# Design review: an antibody Fv against the Spo0A C-terminal domain

Target sequence: MTLEEVLMEVHYLKSYKGYPCLVSCVKRVVEDETRLCEIRKRVYLPVAEEQGIKLQNLEKNLRTVRDVFQMRGGIKMLEKHLGGKHEFFIYPRELIEALADCITNE

Starting Fv: VH: QVQLVESGGGVAQPGRSLRLSCAASGFEFSDYRMHWVRQAPGKGLEWVAGIRIDGGRKYYTDSVKGRFTISRDNSRSTLYLDINSLRAEDTAVYYCARRSDYFFKYYFDLWGLGTLVTVSS VL: DIQVTQSPSSLSAFVGDRVTITCRASQGIDDRLNWYQQKPGRAPKLLISSAFRLERGVPSRFTASGSGTHFTLTISSLQPEDFATYYCQQETFRGPSAFGGGTKVDIK

Here is the predicted structure of the unmutated complex.
């Protein structure tokens, strides 16, 4: 399952500000999952620089993505691929981790 | 009762092959990612391989890539490890391990008793 | 790859002693570290998850702490049934590729 397929299932459009933010964050975690352990330094800051926005604005965009994803049933969809059960994401890092886990090929 | 039972261990010559099996009972096997962890005599634990719930994505430690194949049959609640081109350093007790069903927790919450593989010339 | 280094490799202590085992990660891993107990001839058993959370049924004499790169497991008053080898494990969603080398605890 690709990240684009996941986002299409919850109707998160490519034109939304959060889309490029989320995609870049997930890609960096798929490349190196240890980046989750220092996510602001190793993921958010580089993505904010890449996107030409302040770190605070990146984090705000990611909170909105988390909320939209959850509201549209994204967690139940992830349960079908990852197994287990989950109620809600508190932090955007949790969404990023679950998506990276879901789409990692090897 | 919730359990994992390994089988298929034994003595083999270098270059030969074995299939290990792990029968799961007491829980919904298809909901859990499964792993193999081995322990050479007198040595520590070494993660060997893991498999996703659909059986499509598989992960291996570098020393076994290309030689070992993990697989699962969800209809039979069974995990497999096909061990090919056996080497002396593959001598170990092989444990079947169930990963936690929490999204962000990757610890092993259920283990089998292990099956011994001995590779000797 | 993250490497975890466990120390000491072995220790001997009297019943009632306080014992501390250390695990160090080669880079920061937050609280993504678990502890297992393995008695001779037995499969490992999860003791501690998320660096400090005692699993159900684990005696309160076991405590654990740490975050980042430095983690400890402490047995406040060693009992005869605590004779075992203890392993730390760093988590990854691809599998737990980083077990520590183990600490063998012998009762004097």
């Amino acid at each position: 399952m690709t990240l684009e397929e996941v986002l299409m299932e919850v109707h998160y459009l490519k034109s939304y500000k959060g889309y490029p933010c989320l995609v870049s964050c997930v890609k960096r975690v798929v490349e190196d999952e240890t980046r989750l352990c220092e996510i602001r330094k190793r993921v958010y800051l580089p993505v904010a620089e890449e996107q030409g926005i302040k770190l605070q604005n990146l984090e705000k965009n990611l909170r909105t993505v988390r909320d939209v994803f959850q509201m549209r049933g994204g967690i139940k969809m992830l349960e079908k691929h990852l197994g287990g059960k989950h109620e809600f994401f508190i932090y955007p890092r949790e969404l990023i981790e679950a998506l990276a886990d879901c789409i990692t090929n090897e | 009762q919730v359990q994992l039972v390994e089988s298929g261990g034994g003595v083999a010559q270098p270059g030969r092959s074995l299939r290990l099996s792990c029968a799961a009972s007491g829980f919904e096997f298809s909901d859990y990612r499964m792993h193999w962890v081995r322990q050479a005599p007198g040595k520590g634990l070494e993660w060997v391989a893991g498999i996703r719930i659909d059986g499509g994505r598989k992960y291996y430690t570098d020393s076994v890539k290309g030689r070992f194949t993990i697989s699962r049959d969800n209809s039979r609640s069974t995990l497999y490890l096909d061990i090919n081109s056996l080497r002396a350093e593959d001598t170990a007790v092989y444990y079947c391990a169930r990963r936690s069903d929490y999204f962000f927790k990757y610890y092993f919450d259920l283990w089998g008793l292990g099956t011994l593989v001995t590779v000797s010339s | 790859d993250i490497q975890v280094t466990q120390s000491p490799s072995s220790l001997s202590a009297f019943v009632g002693d306080r014992v501390t085992i250390t695990c160090r990660a080669s880079q920061g891993i937050d609280d993504r570290l678990n502890w297992y107990q393995q008695k001779p001839g037995r499969a490992p058993k999860l003791l501690i998850s998320s660096a400090f959370r005692l699993e159900r049924g684990v005696p309160s004499r076991f405590t654990a702490s740490g975050s980042g790169t430095h983690f400890t497991l402490t047995i406040s008053s060693l009992q005869p049934e605590d004779f075992a080898t203890y392993y730390c494990q760093q988590e990854t969603f691809r599998g737990p590729s980083a077990f520590g080398g183990g600490t063998k605890v012998d009762i004097k």

The target was a sporulation initiation factor Spo0A C-terminal domain-containing protein from Lachnospiraceae. All structures and outcomes here were computed, and none was tested experimentally. Numbering is sequential along each chain. Binder residues are marked heavy or light, and all others belong to the target.

The site combined a hydrophobic patch around Leu78, Leu82 and Phe89 with an acidic surface including Glu33, Glu97, Asp101 and the terminal Glu106. In the starting model, heavy Phe103 and Phe104 covered the patch, heavy Arg33 and Arg52 paired with target Asp101, and light Phe93 lay between target Glu33 and Ala100.

## The rim and the hydrophobic patch

The first mutant carried heavy R57I, and its predicted affinity was neither raised nor lowered relative to the starting baseline. The arginine had hydrogen-bonded to the backbone of target Cys102 and Thr104, whereas isoleucine only grazed Thr104 and Asn105. Those bonds apparently added little net benefit. The baseline stood.

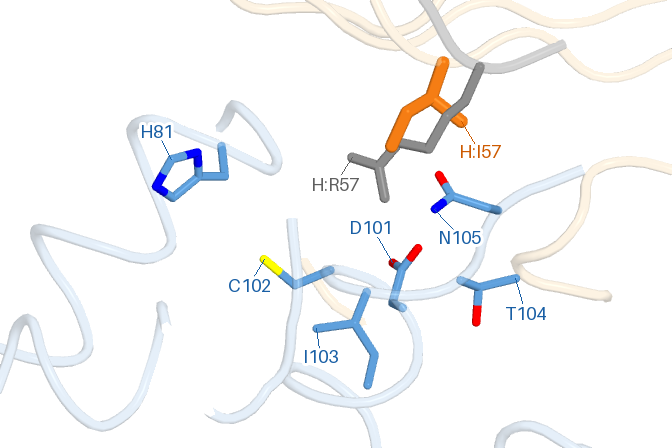
Heavy R57I near target Cys102, Thr104 and Asn105, with the old side chain gray, the new one orange and target residues blue. Each close-up shows one of several predicted models, with close polar atoms joined by dashes; only those that persist from model to model count as bonds in the text.

Light D30G gave a better predicted binder and became the baseline. The aspartate had rested against target Cys37 and formed a salt bridge with Arg93, while glycine kept only a faint contact with Cys37. Heavy Tyr59 gained contact with target Asn105, but packing loosened elsewhere. The contacts did not explain the gain, though glycine may have let CDR-L1 settle more comfortably.

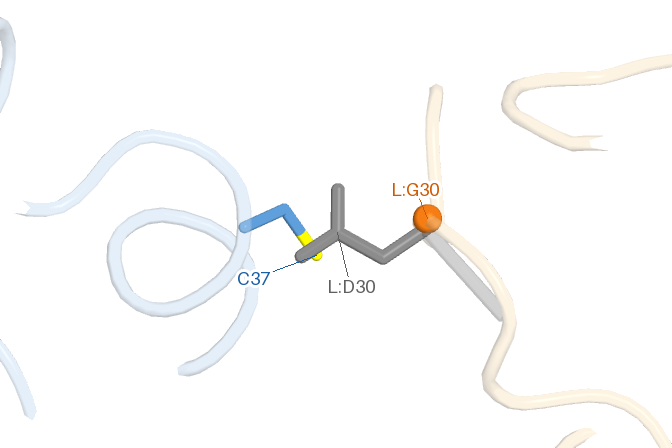
Light D30G beside target Cys37, with the old binder laid onto the new pose.

Swapped into the baseline, heavy Y59R did not appreciably alter modelled binding and was not kept. The tyrosine had lain against target Asn105 and Glu106. Arginine retained only the Glu106 contact and formed no salt bridge despite its complementary charge.

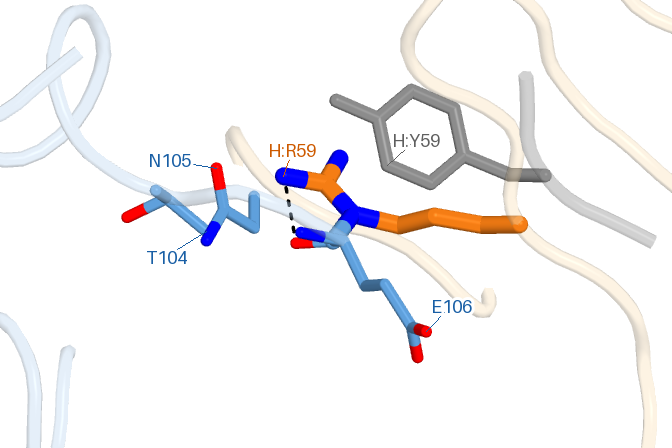
Heavy Y59R beside target Thr104, Asn105 and Glu106.

With heavy F104R in CDR-H3, the Fv was predicted to be a poorer binder than the baseline. The phenylalanine had fitted against target Phe89, Glu94, Glu97 and Ala98. Arginine gained a salt bridge to Glu94, but lost Phe89 and Ala98 and brought its charge close to target Arg93. The ion pair probably could not repay the repulsion and lost nonpolar packing, and phenylalanine stayed.

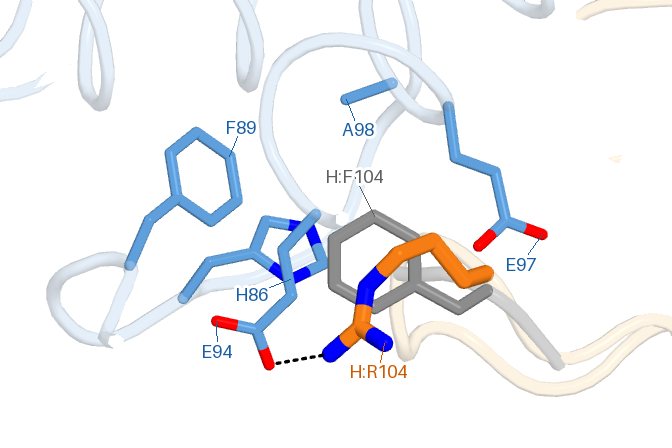
Heavy F104R among target His86, Phe89, Glu94, Glu97 and Ala98.

I would call heavy I53L with light I29G a loss for predicted binding, and neither was retained. At heavy 53, leucine kept the isoleucine's contacts with target Leu82 and Gly83 but lost His81. Light 29 only brushed target Cys37 before and after, although removing its side chain may have loosened CDR-L1. Either mutation could have been responsible.

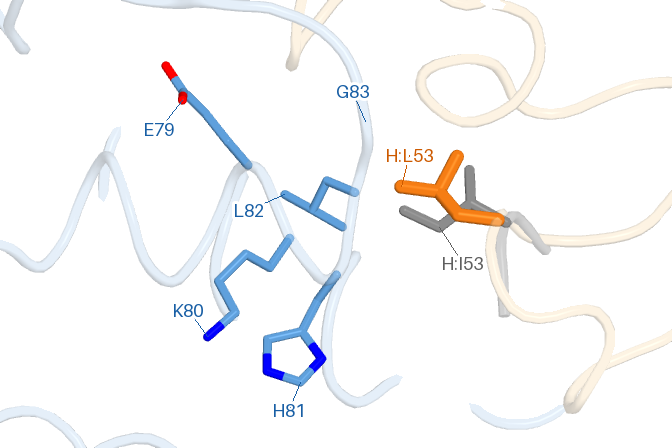
Heavy I53L near target His81, Leu82 and Gly83.

## The acidic surface and C-terminal tail

Heavy R52Y left computed affinity about where it was, and the baseline was unchanged. Tyrosine replaced the salt bridge to target Asp101 with a hydrogen bond and preserved the bond to that residue's backbone. A positive charge therefore seemed optional at this CDR-H2 position.

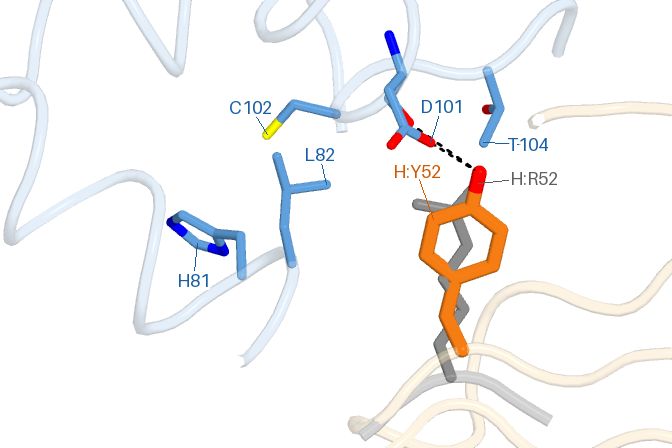
Heavy R52Y near target Asp101, Cys102 and Thr104.

The next mutant combined light A51G and light G95Q. Relative to the baseline, predicted affinity was raised, and both were carried forward. Light 51, in CDR-L2, made no lasting target contact in either form. In CDR-L3, glutamine kept the glycine's backbone hydrogen bond with target Glu106, packed against that residue and added a further bond to its backbone. Salt bridges also appeared from heavy Arg99 to target Asp101 and from light Arg94 to target Glu106. A firmer hold on the tail was a plausible cause, but neither mutation was tried alone.

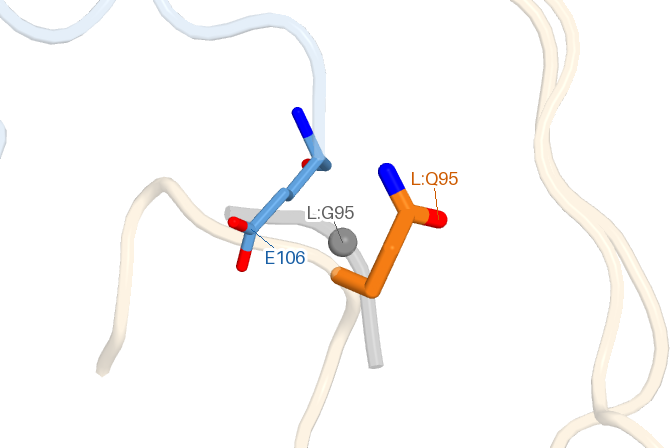
Light G95Q beside target Glu106.

Light F93H gave a far worse predicted binder and was dropped. The phenylalanine had nestled among target Val29, Glu33, Glu97, Ala100, Asp101 and Thr104, of which histidine retained only Glu33. Neighboring contacts with Glu106 also fell away. Despite its acidic surroundings, this niche appeared to favor a nonpolar ring, which can pack against the carbon portions of charged side chains.

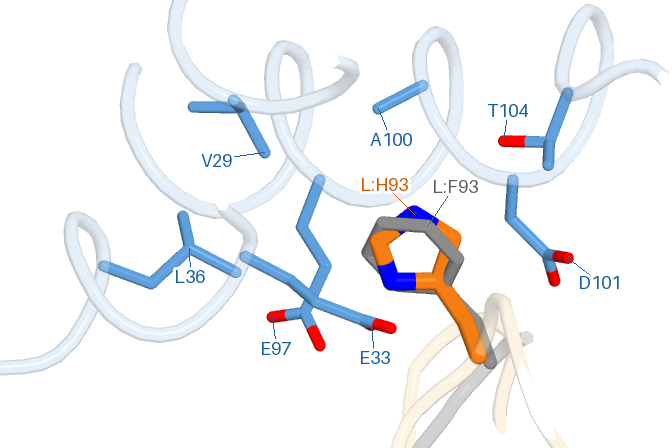
Light F93H among target Val29, Glu33, Glu97, Ala100, Asp101 and Thr104.

Introduced into the baseline, heavy R33F severely impaired modelled binding and was rejected. This CDR-H1 arginine had formed a salt bridge with target Asp101 while packing against Leu82 and hydrogen-bonding to its backbone. Phenylalanine preserved only the packing. The polar interactions probably mattered most, since a phenyl ring can neither balance a carboxylate nor donate a conventional hydrogen bond.

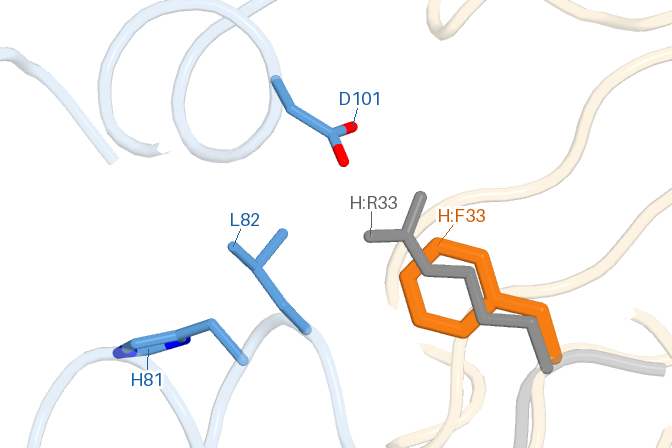
Heavy R33F near target His81, Leu82 and Asp101.

With light E91L and light R94E, the Fv was expected to bind far more poorly than the baseline, and the pair was discarded. Light Glu91 had only skimmed target Glu33, but light Arg94 had bonded to the backbone of target Val30 and formed salt bridges with Glu33 and Glu106. The mutant could not be placed reliably, so its contacts were unknown. Charge reversal beside those acids was a reasonable suspect, though its effect could not be separated from the leucine's.

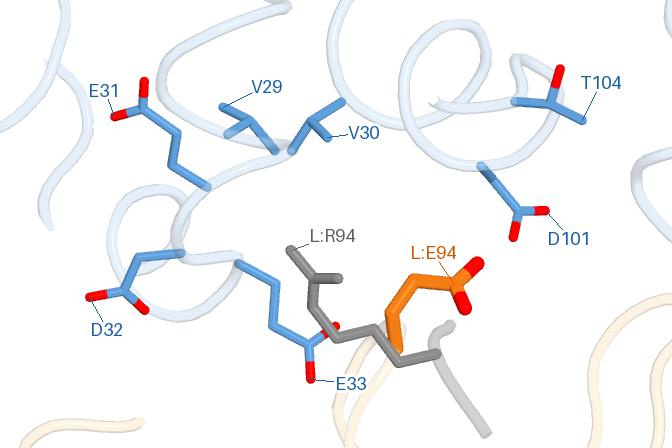
Light R94E near target Val30, Glu31, Asp32 and Glu33.

I would call light T92R with light F93H a large loss for predicted binding, and the baseline again stood. The threonine had hydrogen-bonded to target Glu33, next to the niche filled by light Phe93. No dependable bound structure emerged for the mutant. Because F93H alone had already been very damaging, the result said little about T92R.

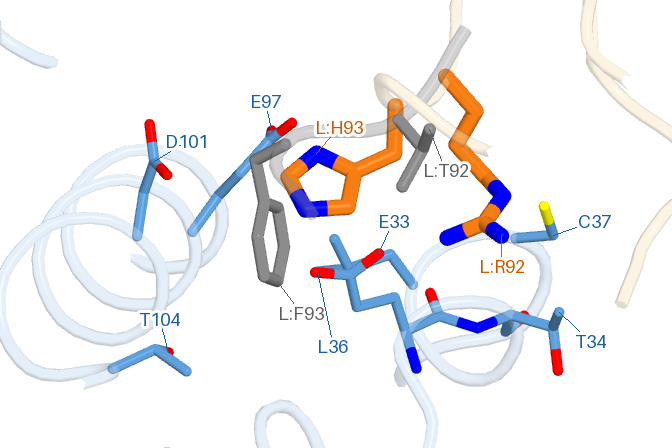
Light T92R and F93H near target Glu33, Thr34, Glu97 and Asp101.

## The Gly84 loop and the flanks of the site

Heavy D101N improved computed affinity and entered the baseline. Both aspartate and asparagine at this CDR-H3 position lay against target Gly84, so the contact changes were elsewhere. Heavy Asp31 gained packing with target Gly83 and a hydrogen bond to the Gly84 backbone, and heavy Arg52 reached the backbone of target Thr104. Light Arg94 lost its salt bridge to target Glu33. Removing a negative charge while preserving shape may have eased the approach to the target loop.

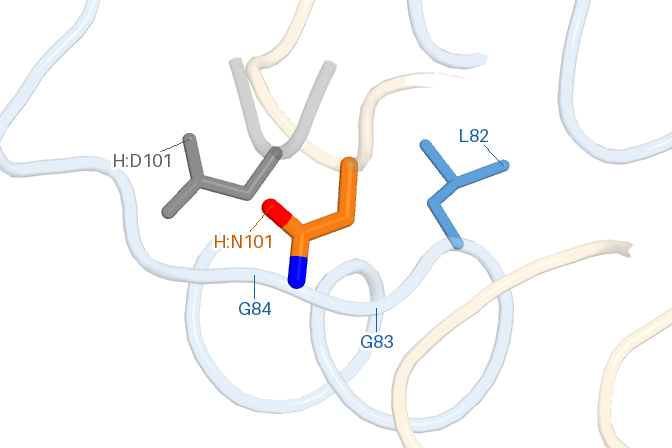
Heavy D101N beside target Leu82, Gly83 and Gly84.

Next came light G28N, which neither raised nor lowered predicted affinity and was not adopted. Glycine had made a glancing contact with target Thr34, and asparagine extended this just as faintly to Cys37 and Glu38. This CDR-L1 position seemed too peripheral for the amide to find a partner.

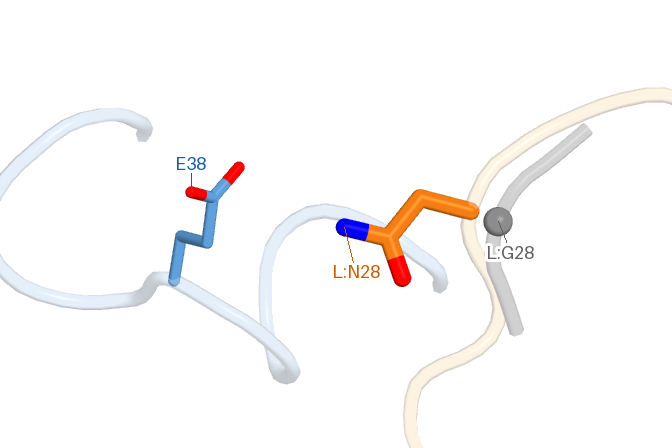
Light G28N near target Glu38.

Heavy R57T brought no real change in predicted binding, so arginine remained. Threonine exchanged the hydrogen bonds to the backbone of target Cys102 and Thr104 for packing against Thr104. Like the earlier isoleucine, it suggested that those bonds were dispensable.

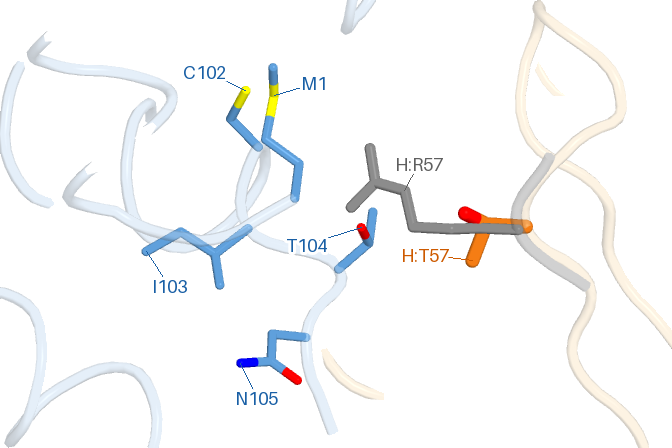
Heavy R57T near target Cys102, Ile103, Thr104 and Asn105.

Swapped into the baseline, heavy R52S did not noticeably alter modelled binding and was left out. Serine gave up the salt bridge to target Asp101 and the backbone bonds to Asp101 and Thr104, and scarcely reached Asn105 and Glu106. New interactions of heavy Arg33 and Arg57 with target Glu106 may have compensated. Together with the tyrosine mutant, this marked heavy 52 as tolerant.

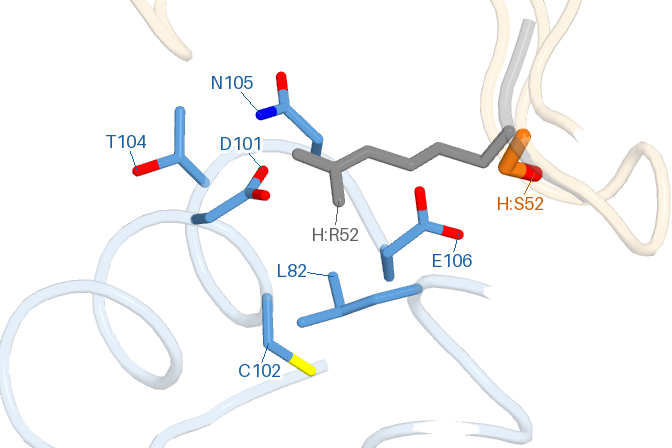
Heavy R52S near target Asp101, Thr104, Asn105 and Glu106.

With heavy D31Y in CDR-H1, the Fv was predicted to bind less well than the baseline, and aspartate was kept. It had packed against target Gly83 and hydrogen-bonded to the Gly84 backbone, whereas tyrosine made only marginal contact from Leu82 to Gly84. A short hydrogen-bond acceptor probably suited this exposed backbone better than a bulky ring.

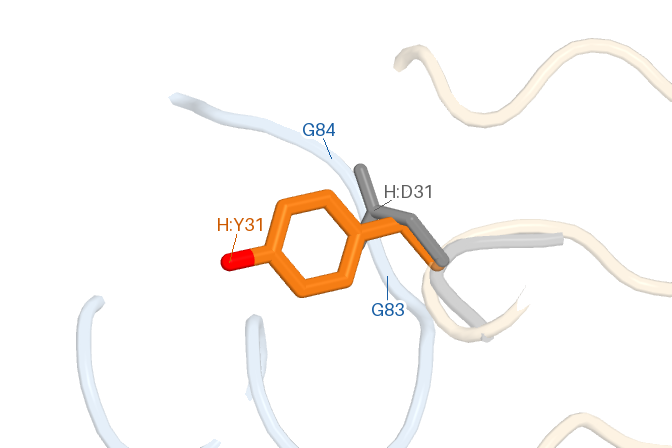
Heavy D31Y beside target Gly83 and Gly84.

## The whole interface

The best design carried light D30G, A51G and G95Q together with heavy D101N. It was predicted to bind far better than the starting Fv, and its interface was modelled with confidence.

Final Fv: VH: QVQLVESGGGVAQPGRSLRLSCAASGFEFSDYRMHWVRQAPGKGLEWVAGIRIDGGRKYYTDSVKGRFTISRDNSRSTLYLDINSLRAEDTAVYYCARRSNYFFKYYFDLWGLGTLVTVSS VL: DIQVTQSPSSLSAFVGDRVTITCRASQGIGDRLNWYQQKPGRAPKLLISSGFRLERGVPSRFTASGSGTHFTLTISSLQPEDFATYYCQQETFRQPSAFGGGTKVDIK

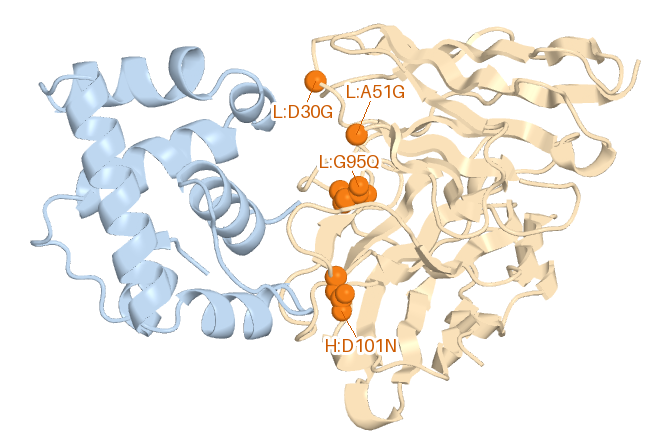
The final complex, with the target pale blue, the binder pale orange and side chains that differ from the start as orange spheres.

The predictions favored nonpolar aromatic rings at light 93, beside target Val29 and Ala100, and at heavy 104, against target Phe89 and Ala98. They also favored arginine at heavy 33, linking target Asp101 to the Leu82 backbone. Heavy Phe103 covered much of the hydrophobic patch but was never varied.

Around these anchors, the preferred residues were glycine at light 30 and, facing target Gly84, a neutral amide at heavy 101 and a short acceptor at heavy 31. Glutamine at light 95, against the target's tail, was supported only in combination with glycine at light 51. Heavy 52, 57 and 59 and light 28 accepted the substitutions tried without predicted gain.

The predictions argued against making the aromatic anchors polar or charged, placing an aromatic ring at heavy 31 or 33 and, less certainly, putting an acid at light 94. Even on this acidic surface, they favored preserving well-fitted packing over adding positive charge.